Designing a minibinder against a fumarylacetoacetase-like protein

The target is a bacterial fumarylacetoacetase-like C-terminal domain-containing protein, possibly a single domain of it: MAELKFTNGSTLQLGVMYGIGQNYAKHAREMGSLLPRGEKIMFIKPTACYVPDGGSIVLPDYSEEVHHEVELVVVMGKEAKDVSKEDAWDYIAGFGIGIDATLRDLQRKAKEKGLPWAIAKGFHTSGPISNIVPIEEITRNKNDFEFELKINGESRQKGNSMDMLYSVEELIEFLSHIFTLQPGDVIFTGTPEGVGKLNQGDKLVAELFGFTKLNIDVV

The starting design is a 69-residue minibinder: SREEILAYVLKIASLFKAGKYDEAKALFEELQEKFAGESEDYIYAVAYRNYDKIKSGDFLEWFFDKLFN

Computed backbone of the complex, before any changes:
Amino acid sequence: MAELKFTNGSTLQLGVMYGIGQNYAKHAREMGSLLPRGEKIMFIKPTACYVPDGGSIVLPDYSEEVHHEVELVVVMGKEAKDVSKEDAWDYIAGFGIGIDATLRDLQRKAKEKGLPWAIAKGFHTSGPISNIVPIEEITRNKNDFEFELKINGESRQKGNSMDMLYSVEELIEFLSHIFTLQPGDVIFTGTPEGVGKLNQGDKLVAELFGFTKLNIDVV
Amino acid sequence: SREEILAYVLKIASLFKAGKYDEAKALFEELQEKFAGESEDYIYAVAYRNYDKIKSGDFLEWFFDKLFN
């Protein structure tokens, strides 16, 4: 059973990995859509696709276009069902930075045919996640997380959670109305603009500024 | 500030909903100039997160188009 590691040395058993699509306006535009208020794209990554810091994304032979998507990650600390956005922070164990690796070619085909995104989002090694910053260390503006993805030393994506269309609190409210969230469940909160193809040999460094980093090789 | 941006957005939305599109556009251009240093994603997110006050999907589509196209 995989465990999430906290920067303070504690651990939590990894649960379900939830994903939210198109939570940044310019990313929604670069993907060719804008959803009306009230419609949310969500998906689930199998727990087995988790990759810890220092691990690898493995490019599958059945896709020609694997994309990076750097995302703020939220880890649940308590069971949450029907939690209001006003109470949502009481249920958070911590934050990290992740890569929502996506088979873009297969996702495009699935979108065209109205099919599920399970293959495009849930493939082997599609869910790298950093060590988690404990919620107790988050002592200032709760919605101002700045982050960046560098590939081979060059900045490829930059984001700030203030830019999200749905806040962390709103995502927890939404997901906890539909699902019973468990301690160790993870939410990938969406990616900013600037997604692009990964190539074999790429070295990824995702940084949650002031907090933690995620180092991933592409093989 | 967020409060200042929201004040502009709500006034623009009110003009838009009243069919005063030239006035809405003029005020949008004022917002864009005043907050030129802010992320366009952030400006849009302020509008999007306040749908309860705006209550117009048509406005959000118009605002998206003006901001990003």

All structures here are computed, and every statement about binding is a prediction from a modelled interface, not a measurement.

The site combines a target helix bearing A25, K26 and R29, a loop from L34 to R37, and a stretch from S161 to S167. The binder approaches with helix 3, which includes E40 to Y51, and helix 4, which includes F64 and F68. Each variant is made from and compared with the best design so far, called the reference.

We begin with F68->I in binder helix 4, and the predicted interaction with the target benefits. Like phenylalanine, isoleucine rests against target A25, K26 and R29, and its backbone hydrogen-bonds to R29. The smaller side chain may fit more comfortably, but the unchanged contacts do not explain the gain. This variant becomes the reference.

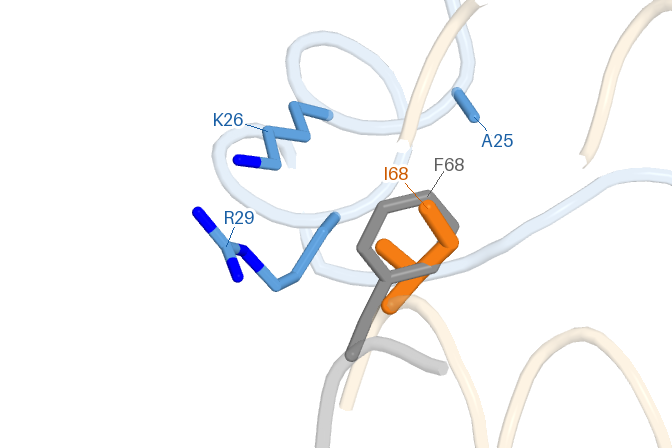
F68->I beside target A25, K26 and R29, with the old side chain gray, the new one orange and target residues blue. Throughout, dashed lines are the polar contacts of just the one model drawn; the text follows the consensus of the predictions, so the two can differ.

Introduced together in helix 3, D41->E, A45->K and Y51->W greatly impair predicted binding. Binder positions 41 and 51 keep much the same partners. Where alanine sat against target D163, lysine reaches the backbone of M162 and M164, while binder R49 loses its bond to M164 and pairs with target E170. Lysine may be displacing the arginine, though no mutation is isolated. The reference stands.

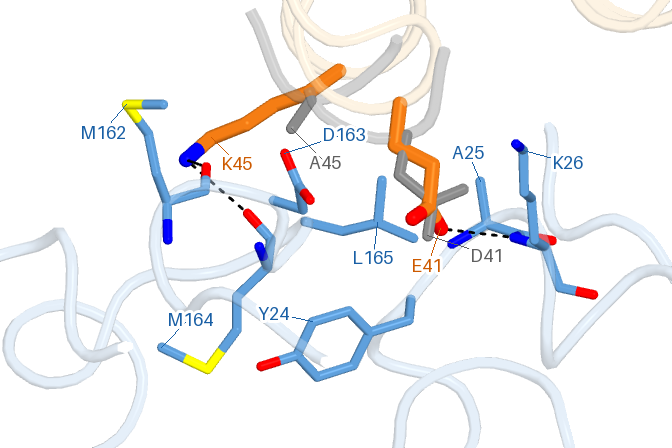
D41->E and A45->K near target A25, K26 and M162 to L165.

The combination of Y48->W, G57->Q and F64->Y is predicted to enhance affinity. In helix 3, tryptophan keeps target R37, L165 and Y166, gives up a hydrogen bond to Y166, adds L34, and bonds to R37 through its own backbone. In helix 4, glutamine meets target P36 and R37 and bonds to the R37 backbone, where glycine had no lasting contact. The new tyrosine preserves the ring's packing and adds bonds to the backbone of target A25 and R29. Any of these could contribute, and all three mutations are carried forward.

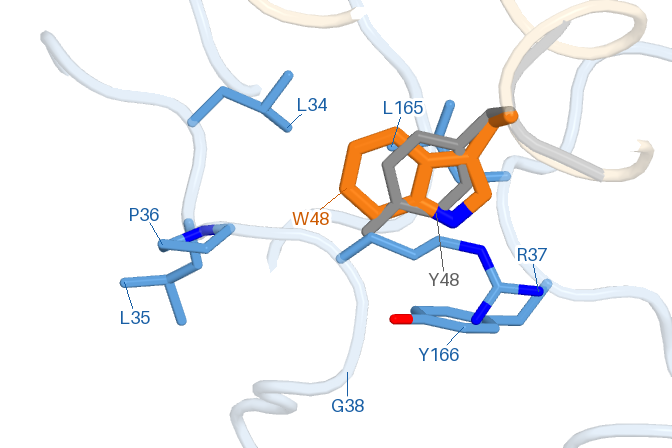
Y48->W among target L34 to G38, L165 and Y166.

Relative to this reference, a variant with Y42->Q, R49->H and Q57->F is expected to bind far worse. Position 42 leaves target M162 and only grazes D163. Histidine, shorter than arginine, keeps the bond to the target backbone at M164 but not at S161. Phenylalanine still lies against target R37, but loses P36 and cannot supply glutamine's hydrogen bond. With losses at every position, we cannot apportion blame, and nothing is kept.

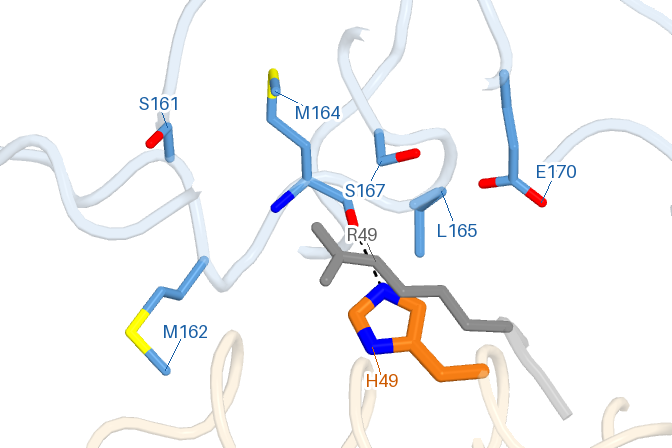
R49->H near target S161, M164, S167 and E170.

The single mutation Y42->E is classed as reducing predicted affinity. An aromatic ring against target M162 gives way to a carboxylate near target D163. Lost packing and charge repulsion probably outweigh a new hydrogen bond from the binder backbone to D163. Tyrosine stays.

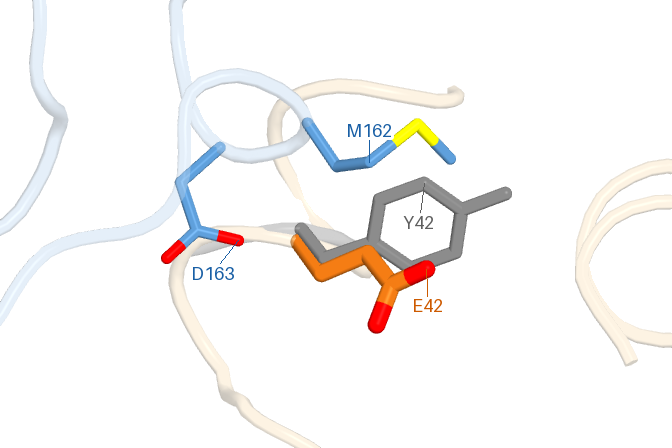
Y42->E beside target M162 and D163.

With Y44->M and E61->R, the modelled interaction benefits. In helix 3, methionine retains target A25 but releases L34 and L165. In helix 4, arginine lies along target L34 and bonds to its backbone, whereas glutamate had no settled partner. Binder W48 also picks up target P36. Arginine's long, hydrogen-donating side chain suits an exposed loop backbone, although this pair does not separate its effect from methionine's. Both enter the reference.

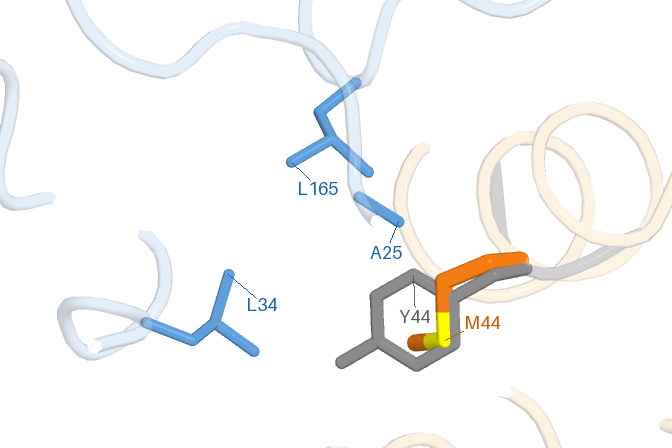
Y44->M near target A25, L34 and L165.

Introducing S39->Y and M44->I severely impairs predicted binding. The serine, in a binder loop, only brushed target D163, and tyrosine finds no stable partner. Isoleucine touches target A25 as methionine did. Elsewhere, binder W48 loses target P36, and binder D41 comes near the like-charged target E193. A beta-branched residue may sit awkwardly in helix 3, but these shifts hardly explain so large a drop. Neither mutation is retained.

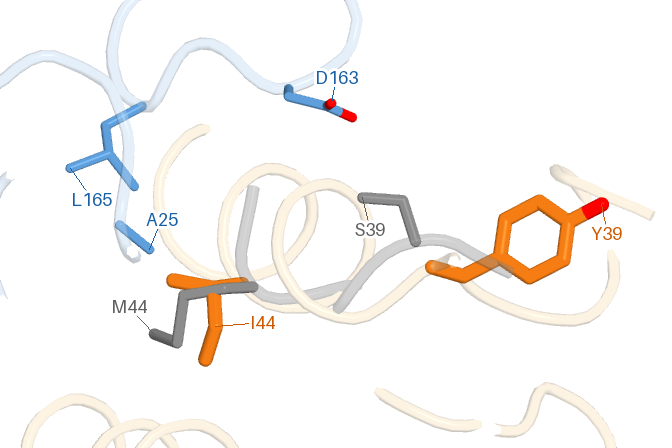
M44->I and S39->Y with target A25, D163 and L165.

For Y42->E with Y51->F, the prediction is reduced affinity. Glutamate again abandons target M162 and sits near the negative D163, while phenylalanine preserves the ring contact with target R37. Since Y42->E was unfavorable alone, it is the likelier cause. The reference is unchanged.

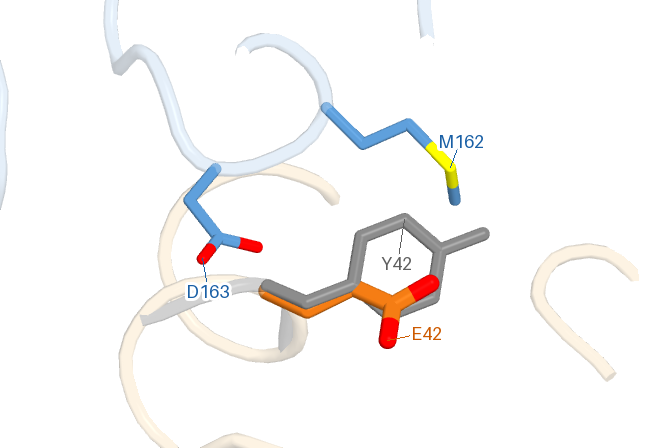
Y42->E with target M162 and D163.

Compared with the reference, the variant carrying W48->Y and R61->E probably binds worse in the model. Both mutations restore starting residues. Tyrosine keeps target P36, L165 and Y166 and makes hydrogen bonds there, but exchanges L34 and R37 for L35. Glutamate loses arginine's hold on target L34 and merely skims L35. The weakened grip around L34 may be responsible, and the pair is set aside.

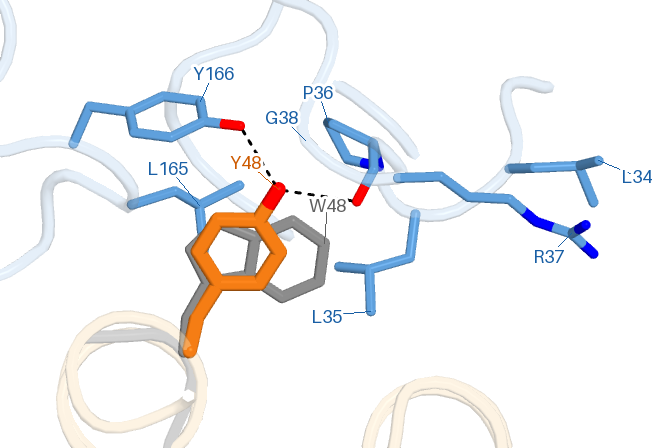
W48->Y beside target L34 to G38, L165 and Y166.

The set Y42->V, W48->Y and N69->W is classed as strongly reducing predicted affinity. Valine fails to reach target M162. Tyrosine bonds to the target loop backbone but loses packing against L34 and P36, and binder Y64 loses its bonds to target A25 and R29. The terminal tryptophan settles against target R29 and G32, apparently without compensating. We keep the reference.

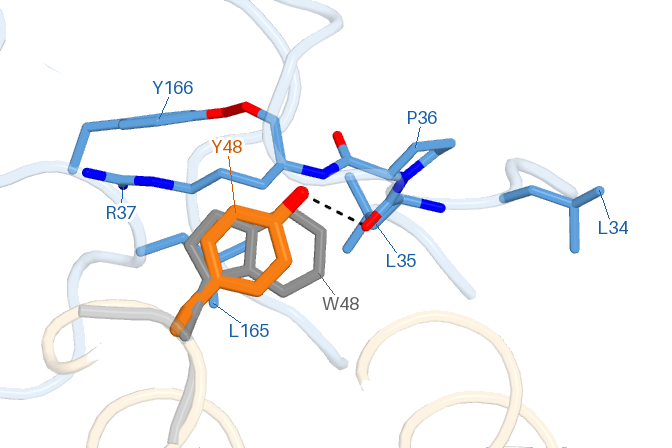
W48->Y near target L34 to R37, L165 and Y166.

With W48->Y alone, the predicted interaction is essentially unaffected. Tyrosine covers target L34, R37, L165 and Y166 and bonds to the backbone from L35 to R37, plausibly making up for its smaller ring. Tryptophan stays, but we can now infer that the previous two losses depend on the accompanying mutations: R61->E in one, and Y42->V or N69->W in the other.

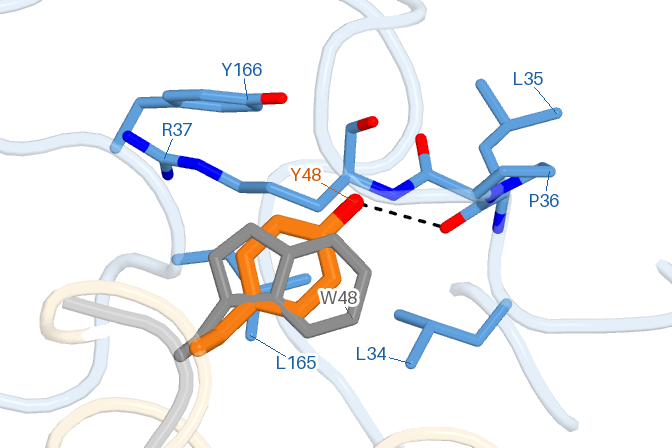
W48->Y with target L34 to R37, L165 and Y166.

When placed in helix 4, Q57->W and Y64->Q impair predicted binding. Tryptophan lies against target R37 and G38 without the former backbone bond. Glutamine at 64 scarcely reaches target A25 and L34, giving up tyrosine's packing and hydrogen bonds. Binder W48 also loses target P36 and R37. Either mutation could be responsible, and neither is kept.

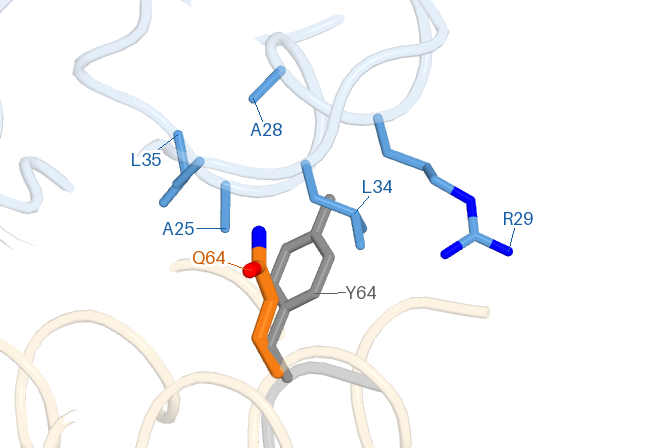
Y64->Q near target A25, A28, R29 and L34.

The prediction for R49->L with Y64->F is sharply reduced affinity. The variant cannot be placed reliably on the target, so its contacts are unknown. Chemically, leucine cannot replace arginine's bonds to the backbone of target S161 and M164, and phenylalanine lacks tyrosine's hydroxyl. The reference stands.

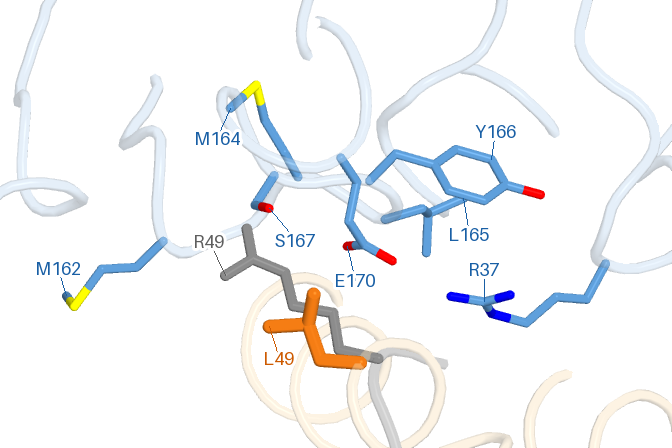
R49->L, laid onto the reference pose, near target M164, Y166, S167 and E170.

Relative to the reference, R49->F alone is expected to bind far worse. Again the model finds no dependable arrangement. This isolates position 49 and suggests that a hydrophobic ring cannot stand in for a long hydrogen-bond donor reaching the target backbone, a reading consistent with the histidine and leucine variants. Arginine stays.

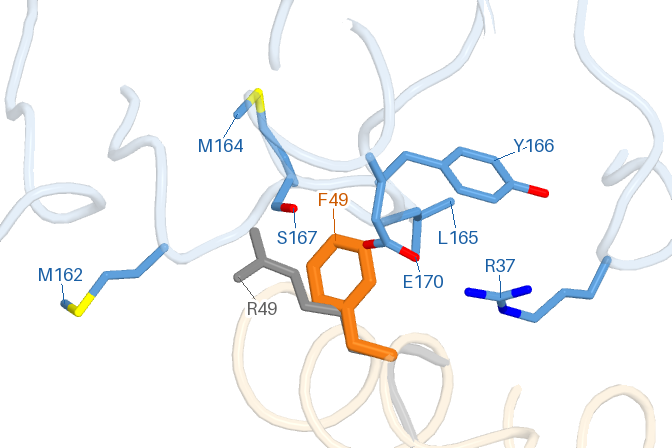
R49->F, laid onto the reference pose, near target M164, Y166, S167 and E170.

The mutation D41->E is classed as roughly neutral for predicted affinity. Glutamate keeps the bonds to the backbone of target A25 and K26, remains near D163, and also approaches E193. Aspartate is retained. Although the background has changed, this points to A45->K or Y51->W as the likelier source of the earlier large loss.

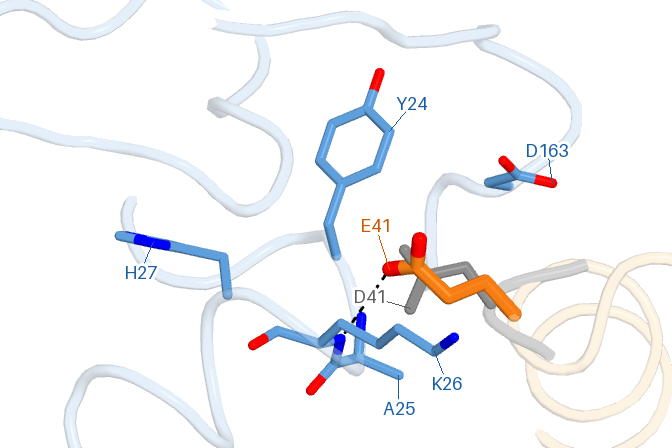
D41->E beside target Y24 to H27 and D163.

With Y64->Q alone, the modelled interaction suffers. Glutamine touches target L34 but loses the packing against A25 and the bonds to the A25 and R29 backbone. A new salt bridge from binder D65 to target R29 does not appear to compensate. The ring probably both fills space and positions its hydroxyl, so polarity alone is insufficient. Tyrosine stays.

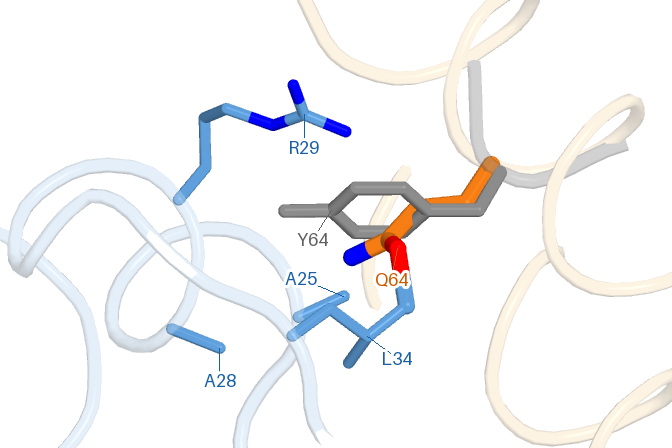
Y64->Q with target A25, A28, R29 and L34.

Introduced together, W48->Y and N69->Q have no appreciable effect on predicted binding. Tyrosine again bonds to the target backbone from L35 to R37. At the binder's end, asparagine only grazed target R29, so glutamine's lack of a partner presumably costs little. The reference remains.

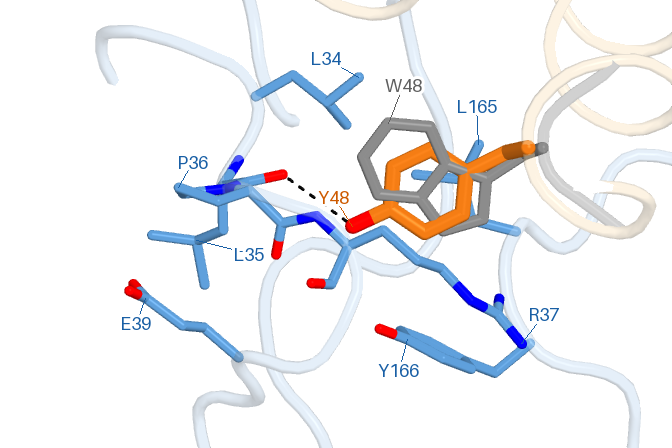
W48->Y among target L34 to R37, E39, L165 and Y166.

The best design overall carries Y44->M, Y48->W, G57->Q, E61->R, F64->Y and F68->I. Its interface is modelled with confidence, and it is predicted to bind far better than the start.

Its sequence is: SREEILAYVLKIASLFKAGKYDEAKALFEELQEKFAGESEDYIMAVAWRNYDKIKSQDFLRWFYDKLIN

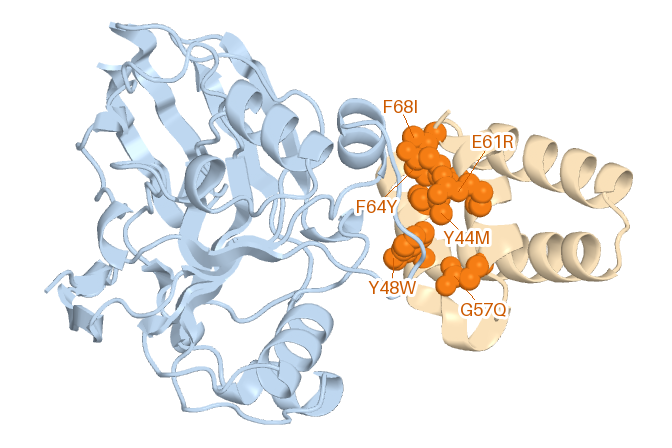
The final complex, with the target pale blue, the binder pale orange and side chains that differ from the start as orange spheres.

Against this target, the predictions favor hydrophobic packing combined with hydrogen bonds to exposed backbone. On binder helix 3, they favor arginine at 49 for the backbone of target S161 and M164, tyrosine at 42 against target M162, and either tryptophan or tyrosine at 48 between the target's L34 loop and its L165 and Y166. Either acidic residue serves at 41. On helix 4, they favor tyrosine at 64 and isoleucine at 68 against the target helix. Binder R61 and Q57, which bond to the target loop, and M44 are supported only through combined mutations.

The predictions argue against hydrophobic replacements at binder position 49, an acid at 42 beside target D163, and glutamine in place of the ring at 64. Lysine at 45, tryptophan at 51, isoleucine at 44 and tyrosine at 39 also deserve caution, since each appears in a combination with a large predicted loss, though none is tested alone.